The target is a phosphoesterase from the Patescibacteria group, possibly a single domain of the full protein.

Target sequence: MKIGVISDTHDNITNLDKAFKILHQQKVKLVFHCGDLSAPFAINWFKKLKIPVKAVFGNNEGDKVNILARIKRNKVDFVYAPKQGLMWDLKLKNKRIAVFHGHQQELTNTIVNSALFDLVFTGHTHIDHIKKVKNSLWINPGCICGWAGLDIKPVKPSLGIVDLSNLKSRIIYL

The starting design is a helical minibinder of 63 residues: MRERIIRYAERRFGLSPEWILIIRLFLRKNRKGRRRMYQYVKKRSKKPGLRPLYRAISALLKL

The two are predicted to dock like this:
């Protein structure tokens, strides 16, 4: 079972279209969105994906009420985590997976170093990585938006792919 | 039962919802895992946000 990991879309629908092509080419069955969508109109774009999305909120969703309303109205297969959209804690193919945005550094450090998860997916930094920490594989898929920081410096947009059968993971640049 | 322990930790130590997620994870660990998590948090207890978590985890280890 292949899963896709994306984050930090920040309303860049052009790059989101590029990501959707790659996700289909990779034959992913489920996508995690690690937060910072960020505006309600971006939900309309996800209707084209036709792959289930499990999402968390980041620190930049300004209109969560209308994000949730558009998901329902447009019948998009896009669902936020329970308990205020903060974190997915789930098991797929006997792998324990945590998904959260990661905008509180010490929260992230505590979860990643907890050894509770096989996979930890975060966003927020806009900088991709795949890191092994103890027995956990910590993946940031990078950003869809193509920029980072308060200075809005260009970064190459990216996404993550994980094969749950063997935990082989890679970053694909758009 | 876990929800009562979590509500106790929230009220007693003033934890925000994000840090309550850590308490939930702590309660799922066995004794050895709880000890490891305690040691990690203890070493970092002066960092912002970790002092209330350290106090909560310390109290929960005694139960």
């Amino acid at each position: 079972m292949k899963i896709g990991v994306i984050s930090d879309t920040h309303d860049n629908i052009t790059n989101l279209d590029k990501a959707f092509k790659i996700l289909h080419q990779q034959k992913v069955k489920l996508v995690f969105h690690c937060g910072d969508l960020s505006a309600p109109f971006a939900i309309n774009w996800f209707k084209k994906l036709k792959i289930p999305v499990k999402a968390v909120f980041g620190n930049n969703e300004g209109d969560k009420v209308n994000i949730l309303a558009r998901i329902k109205r447009n019948k998009v297969d896009f669902v936020y985590a329970p308990k205020q959209g903060l974190m997915w804690d789930l098991k797929l193919k006997n792998k324990r997976i945590a998904v959260f945005h990661g905008h509180q550094q010490e929260l992230t450090n505590t979860i990643v170093n907890s050894a509770l998860f096989d996979l930890v997916f975060t966003g927020h930094t806009h900088i991709d990585h795949i890191k092994k920490v103890k027995n956990s594989l910590w993946i940031n898929p990078g950003c869809i938006c193509g920029w980072a920081g308060l200075d809005i410096k260009p970064v190459k947009p990216s996404l993550g792919i994980v094969d749950l059968s063997n935990l082989k993971s890679r970053i694909i640049y758009l | 039962m876990r929800e009562r322990i979590i509500r106790y930790a929230e009220r007693r130590f003033g934890l925000s919802p994000e840090w309550i997620l850590i308490i939930r994870l702590f309660l799922r660990k066995n004794r050895k895992g709880r000890r490891r998590m305690y040691q990690y948090v203890k070493k970092r207890s002066k960092k912002p946000g970790l002092r209330p978590l350290y106090r909560a985890i310390s109290a929960l280890l005694k139960l």

The site centers on a target helix bearing E106, L107, N109, T110, I111, N113 and S114. Nearby loops add the nonpolar L86, M87, L116 and F117, while K83, D89 and R96 contribute charges.

All structures and outcomes here come from predicting and scoring complexes, not from measurement. Each step alters the template, meaning the best design so far.

## Step 1: positions 22 and 28

The binder changes from I to T at position 22 and R to H at position 28. Its I22 rests against target L107, T110 and I111, while its R28 forms a salt bridge with target D89 near the like-charged R96.

The result is a predicted loss, and the starting design remains the template. The variant cannot be placed reliably. A polar threonine may suit the largely nonpolar patch poorly, though either change could be responsible.

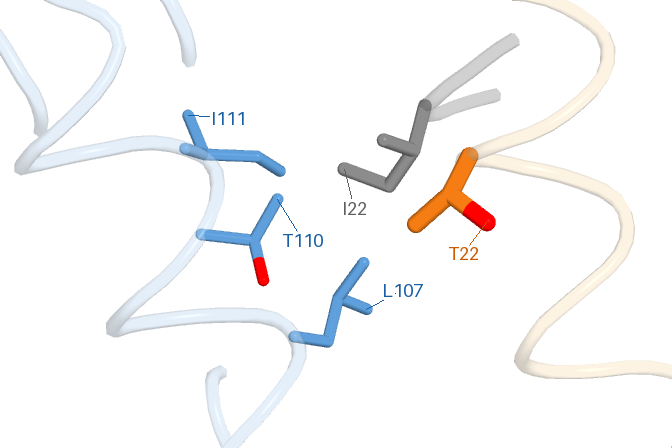
I to T at binder position 22 beside target L107, T110 and I111, with the old side chain gray, the new one orange and target residues blue. The close-ups each come from a single predicted structure, whose polar contacts are dashed; the text follows the consensus of the predictions, so the two can differ.

## Step 2: positions 28 and 40

Next come R to D at position 28 and Y to F at position 40. Binder R28 sits by target D89 and R96, and binder Y40 lies against target N109, T110 and N113.

This pair scores above the template and is kept. D28 now pairs with target R96, at the price of being near D89, while F40 retains the tyrosine's partners. The hydroxyl seems dispensable, but the gain cannot be assigned to one change.

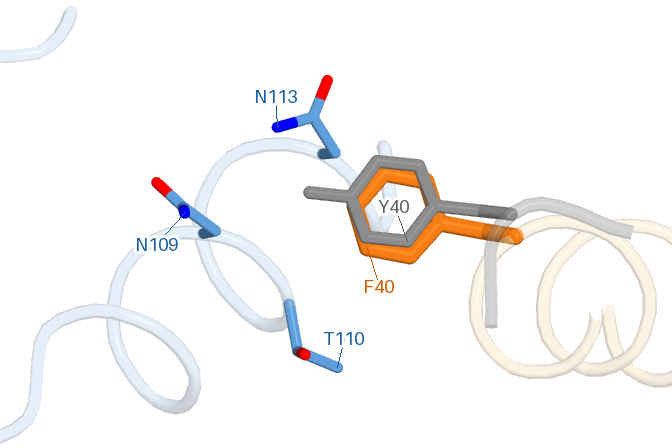
Y to F at position 40, with target N109, T110 and N113.

## Step 3: positions 17, 21 and 22

The changes are P to A at position 17, L to M at position 21 and I to V at position 22. In the template, P17 grazes target Q84 and L86, L21 meets L86 and M87, and I22 meets L107, T110 and I111.

A predicted gain carries all three forward. A17 and M21 keep the same neighbors, and V22 retains L107 and I111 but leaves T110. Reshaping these side chains while keeping them nonpolar may improve the fit.

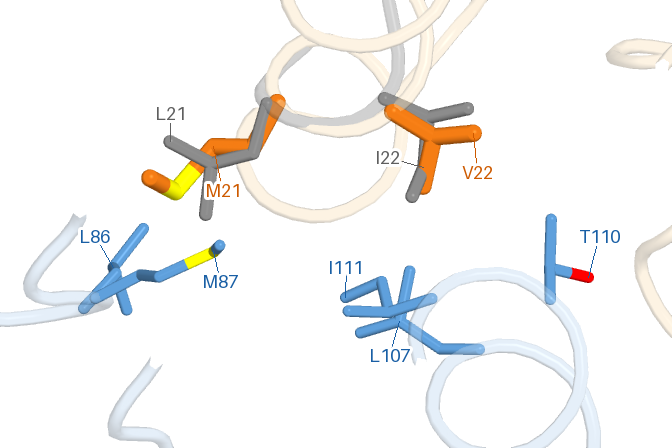
I to V at position 22 and L to M at position 21, with target L86, M87, L107, T110 and I111.

## Step 4: positions 25, 41 and 53

This step combines L to V at position 25, V to K at position 41 and L to N at position 53. Binder L25 nestles among target M87, I111, L116 and F117, whereas V41 and L53 only brush target T110.

The variant scores far below the template and is dropped. No dependable binding arrangement emerges. Putting charged or polar groups at 41 and 53 may disturb the binder's own helix packing.

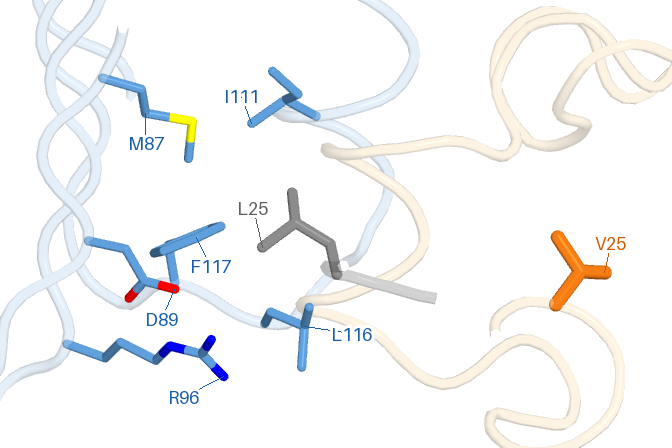
L to V at position 25, overlaid on the template's pose, with target M87, I111, L116 and F117.

## Step 5: position 40

A single change, F to M at position 40, replaces a ring that currently contacts target N109 and N113.

It brings a predicted loss, so F40 stays. The modelled complex is too uncertain to show new contacts, but a flexible methionine may cover this helix surface less well than a flat ring.

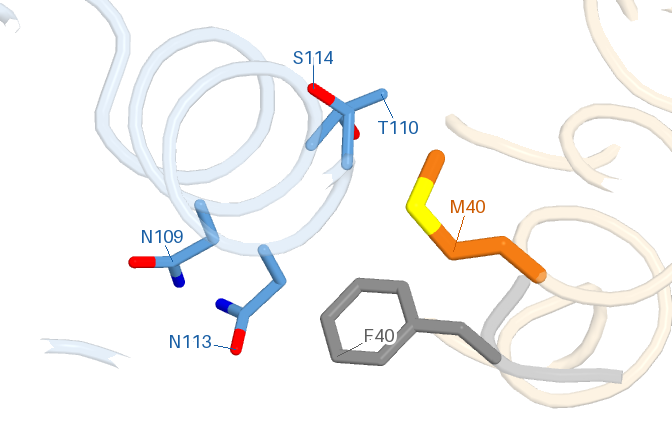
F to M at position 40, with target N109, T110, N113 and S114.

## Step 6: positions 17 and 49

Here A to P at position 17 restores the original residue, alongside G to I at position 49. A17 lightly touches target Q84 and L86, and G49, in a binder loop, has no consistent partner.

The design scores above the template and replaces it. P17 remains peripheral, while I49 reaches target Q104 and E106. Binder K47 gains a salt bridge to E106, and binder W19 loses a hydrogen bond to Q104. The added surface at 49 is a plausible cause, though it is not tested alone.

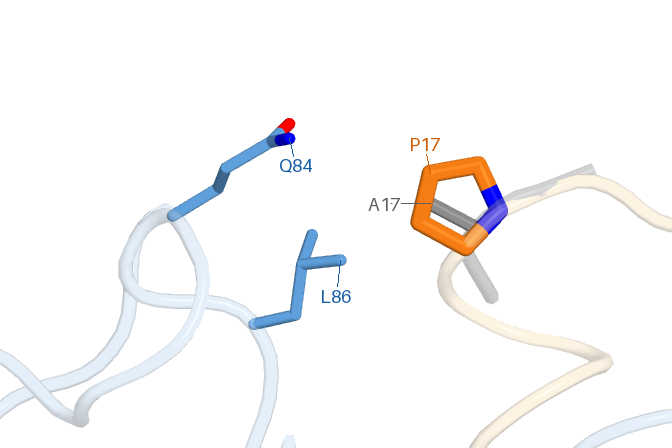
A to P at position 17, with target Q84 and L86.

## Step 7: positions 18, 29 and 44

The binder receives E to M at position 18, K to Y at position 29 and R to H at position 44. E18 contacts target L86 and L107, K29 touches target L116 and hydrogen-bonds to the S114 backbone, and R44 forms a salt bridge with target E106.

A large predicted loss leaves the template unchanged. The binder's placement becomes uncertain, perhaps because several polar interactions are put at risk together.

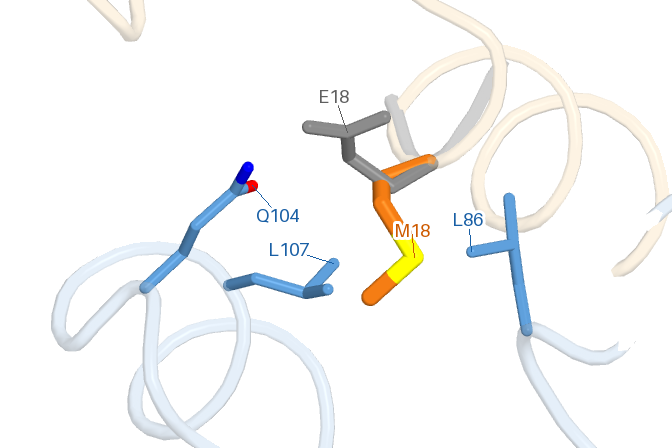
E to M at position 18, with target L86, Q104 and L107.

## Step 8: position 24

The change is R to K at position 24, where the arginine leans on target K83 despite their shared positive charge.

Lysine scores below the template and is not adopted. It stays near K83 but no longer packs against it, so it may keep the repulsion without the compensating contact. Elsewhere, binder E18 gains a hydrogen bond to target Q104, and binder I49 loses touch with that residue.

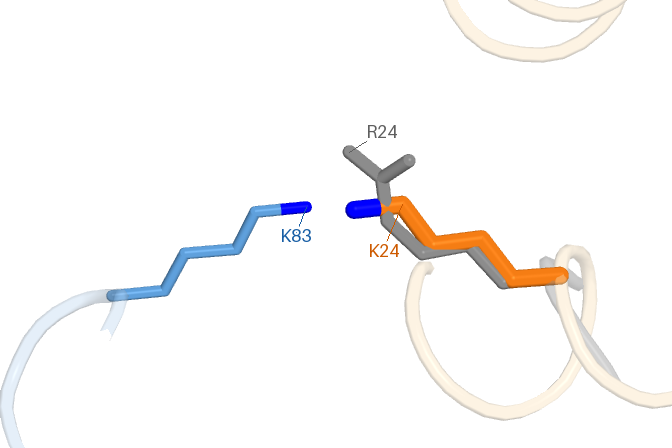
R to K at position 24, with target K83.

## Step 9: position 25

Now L to V at position 25 is tried alone. The leucine contacts target M87, I111, L116 and F117.

The predicted gain is large, and V25 joins the template. It touches only L116 and F117, but binder M21 now reaches target L107 in place of binder E18, and binder V22 reaches T110. The smaller side chain probably lets its helix settle more favorably. This also points to the changes at 41 and 53 as the likelier trouble in step 4.

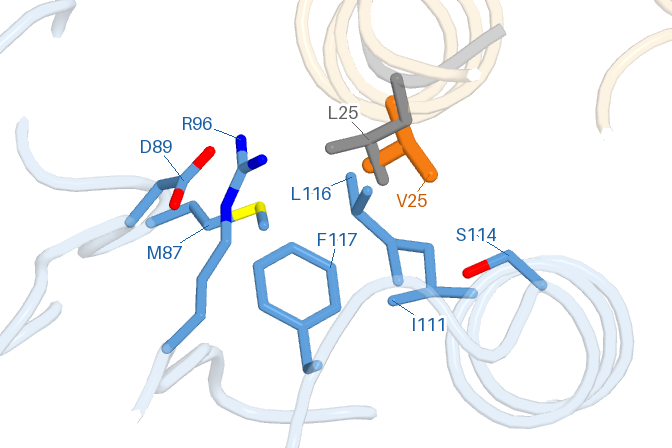
L to V at position 25, with target M87, I111, L116 and F117.

## Step 10: positions 28, 62 and 63

This variant has D to K at position 28, K to R at position 62 and L to Q at position 63. D28 pairs with target R96, lies near D89 and touches L116. The two terminal residues make no lasting target contact.

It scores about level with the template, which is retained. K28 pairs with D89, lies near R96 and still touches L116. Binder M21 shifts from target L107 to F100, and V25 picks up I111. Either charge at 28 apparently trades an attraction against a repulsion.

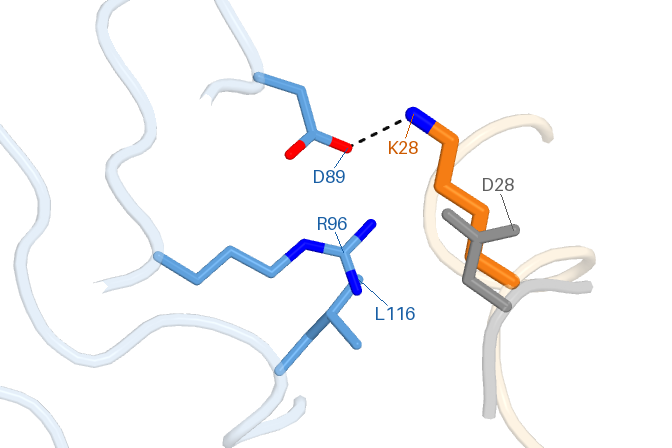
D to K at position 28, with target D89, R96 and L116.

## Step 11: position 37

M to L at position 37 alters a residue that only skims target T110 and S114.

The design falls far below the template, so M37 is kept. No trustworthy complex is predicted, and such light contacts do not explain so large an effect.

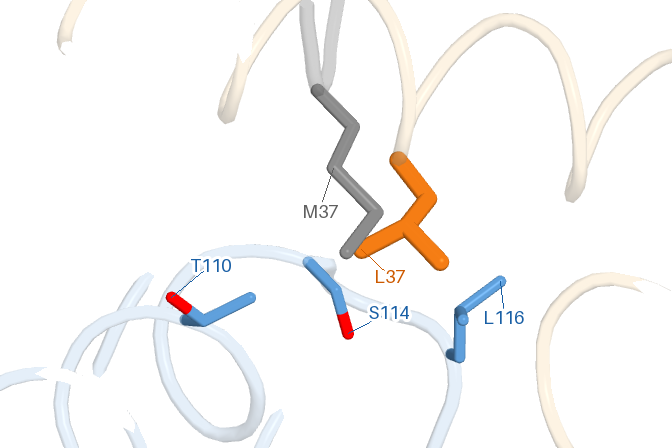
M to L at position 37, with target T110, S114 and L116.

## Step 12: positions 28 and 44

D to Y at position 28 accompanies R to K at position 44. Both old residues form salt bridges, D28 with target R96 and R44 with target E106.

The pair is discarded after a large predicted loss. With no reliable placement, the cause is open: tyrosine cannot supply the charge pairing, and lysine may lack the reach of arginine.

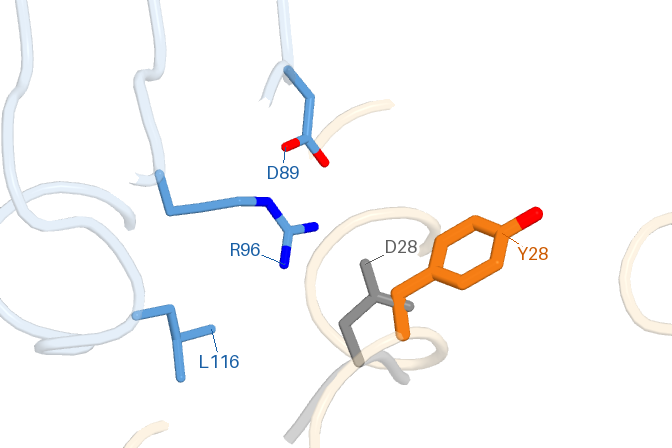
D to Y at position 28, with target D89, R96 and L116.

## Step 13: positions 37 and 44

The changes are M to N at position 37 and R to H at position 44. M37 lies at the edge of target T110 and S114, and R44 pairs with target E106.

This variant scores far below the template and is set aside, its binding geometry unresolved. Every replacement of R44 has accompanied a large loss, but none comes alone, and position 37 is sensitive by itself.

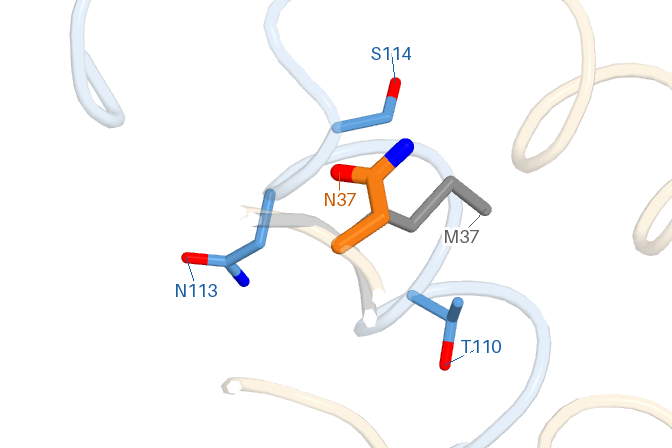
M to N at position 37, overlaid on the template's pose, with target T110, N113 and S114.

## Step 14: positions 18, 40 and 50

This step brings E to N at position 18, F to V at position 40 and L to I at position 50. E18 touches target L86 and hydrogen-bonds to H103, F40 covers target N109, T110 and N113, and L50 meets target E106.

The predicted loss is large, and none is kept. N18 turns to target Q104 and L107, I50 still meets E106, and V40 retains only N113. Binder M21 and V22 lose L107, although binder R36 gains S114 and A115. Removing the ring probably contributes, in line with step 5.

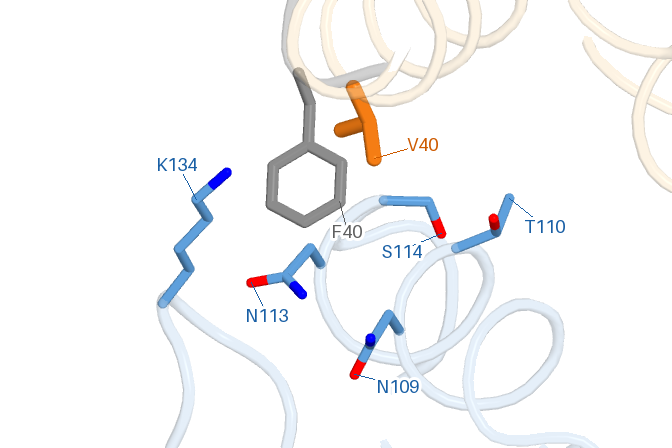
F to V at position 40, with target N109, T110 and N113.

## Step 15: position 19

W to Q at position 19 replaces a bulky ring lying against target E106 and L107.

Glutamine gives a predicted gain and enters the template. It keeps only L107, while binder E3 gains a salt bridge to target K83. Binder M21 exchanges L107 for F100, V25 exchanges L116 for M87, and P17 leaves Q84. Less bulk may again allow the helix to seat better.

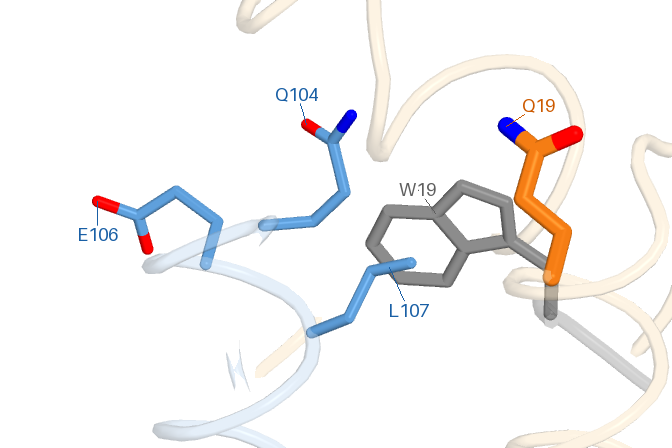
W to Q at position 19, with target Q104, E106 and L107.

## Step 16: position 50

L to K at position 50 puts a positive charge where leucine rests against target E106.

The variant scores far below the template, and L50 stays. No convincing complex forms in the prediction. Despite the nearby acid, this position may need a nonpolar side chain, possibly to support the binder's fold.

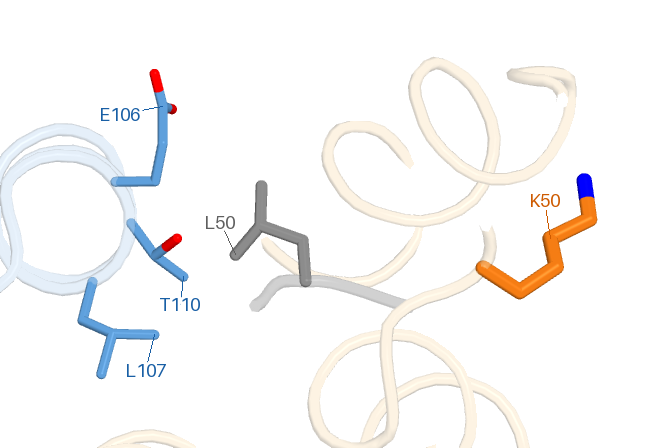
L to K at position 50, overlaid on the template's pose, with target E106, L107 and T110.

## What the predictions favor

The best design comes from step 15. It scores far above the start, and its interface is predicted with confidence. It differs from the start by Q19, M21, V22, V25, D28, F40 and I49.

Final sequence: MRERIIRYAERRFGLSPEQIMVIRVFLDKNRKGRRRMYQFVKKRSKKPILRPLYRAISALLKL

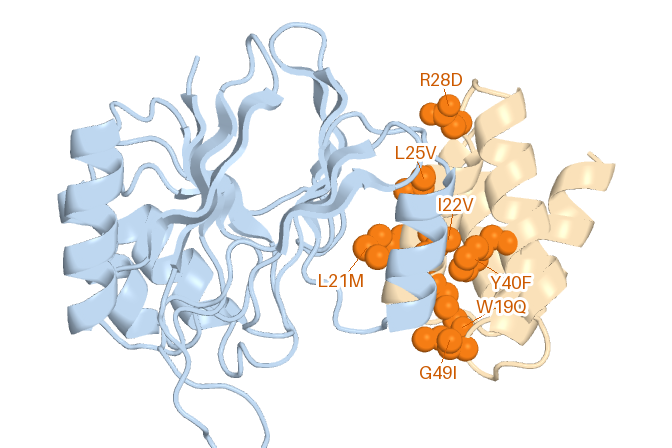
The final complex, with the target pale blue, the binder pale orange and side chains that differ from the start as orange spheres.

The predictions favor a nonpolar center of modest bulk, with binder M21, V22 and V25 covering target L86, M87, F100, L107, I111 and F117. Valine at 25 and glutamine at 19 have the clearest support, since each gives a gain alone. Along the target helix, an aromatic ring at 40 is preferred over N109, T110 and N113, with methionine at 37 beside it. Binder I49 and L50 flank target E106, and K47 supplies the opposite charge.

Polar contacts complete the modelled interface: binder E3 with target K83, E18 with H103, R36 with the S114 backbone, and D28 with R96, although position 28 seems to accept either charge.

The predictions argue against methionine at 40, leucine at 37 and lysine at 24 or 50. With less certainty, because the changes come in groups, they also discourage polar residues at 22, 41 and 53 and replacing E18 or R44.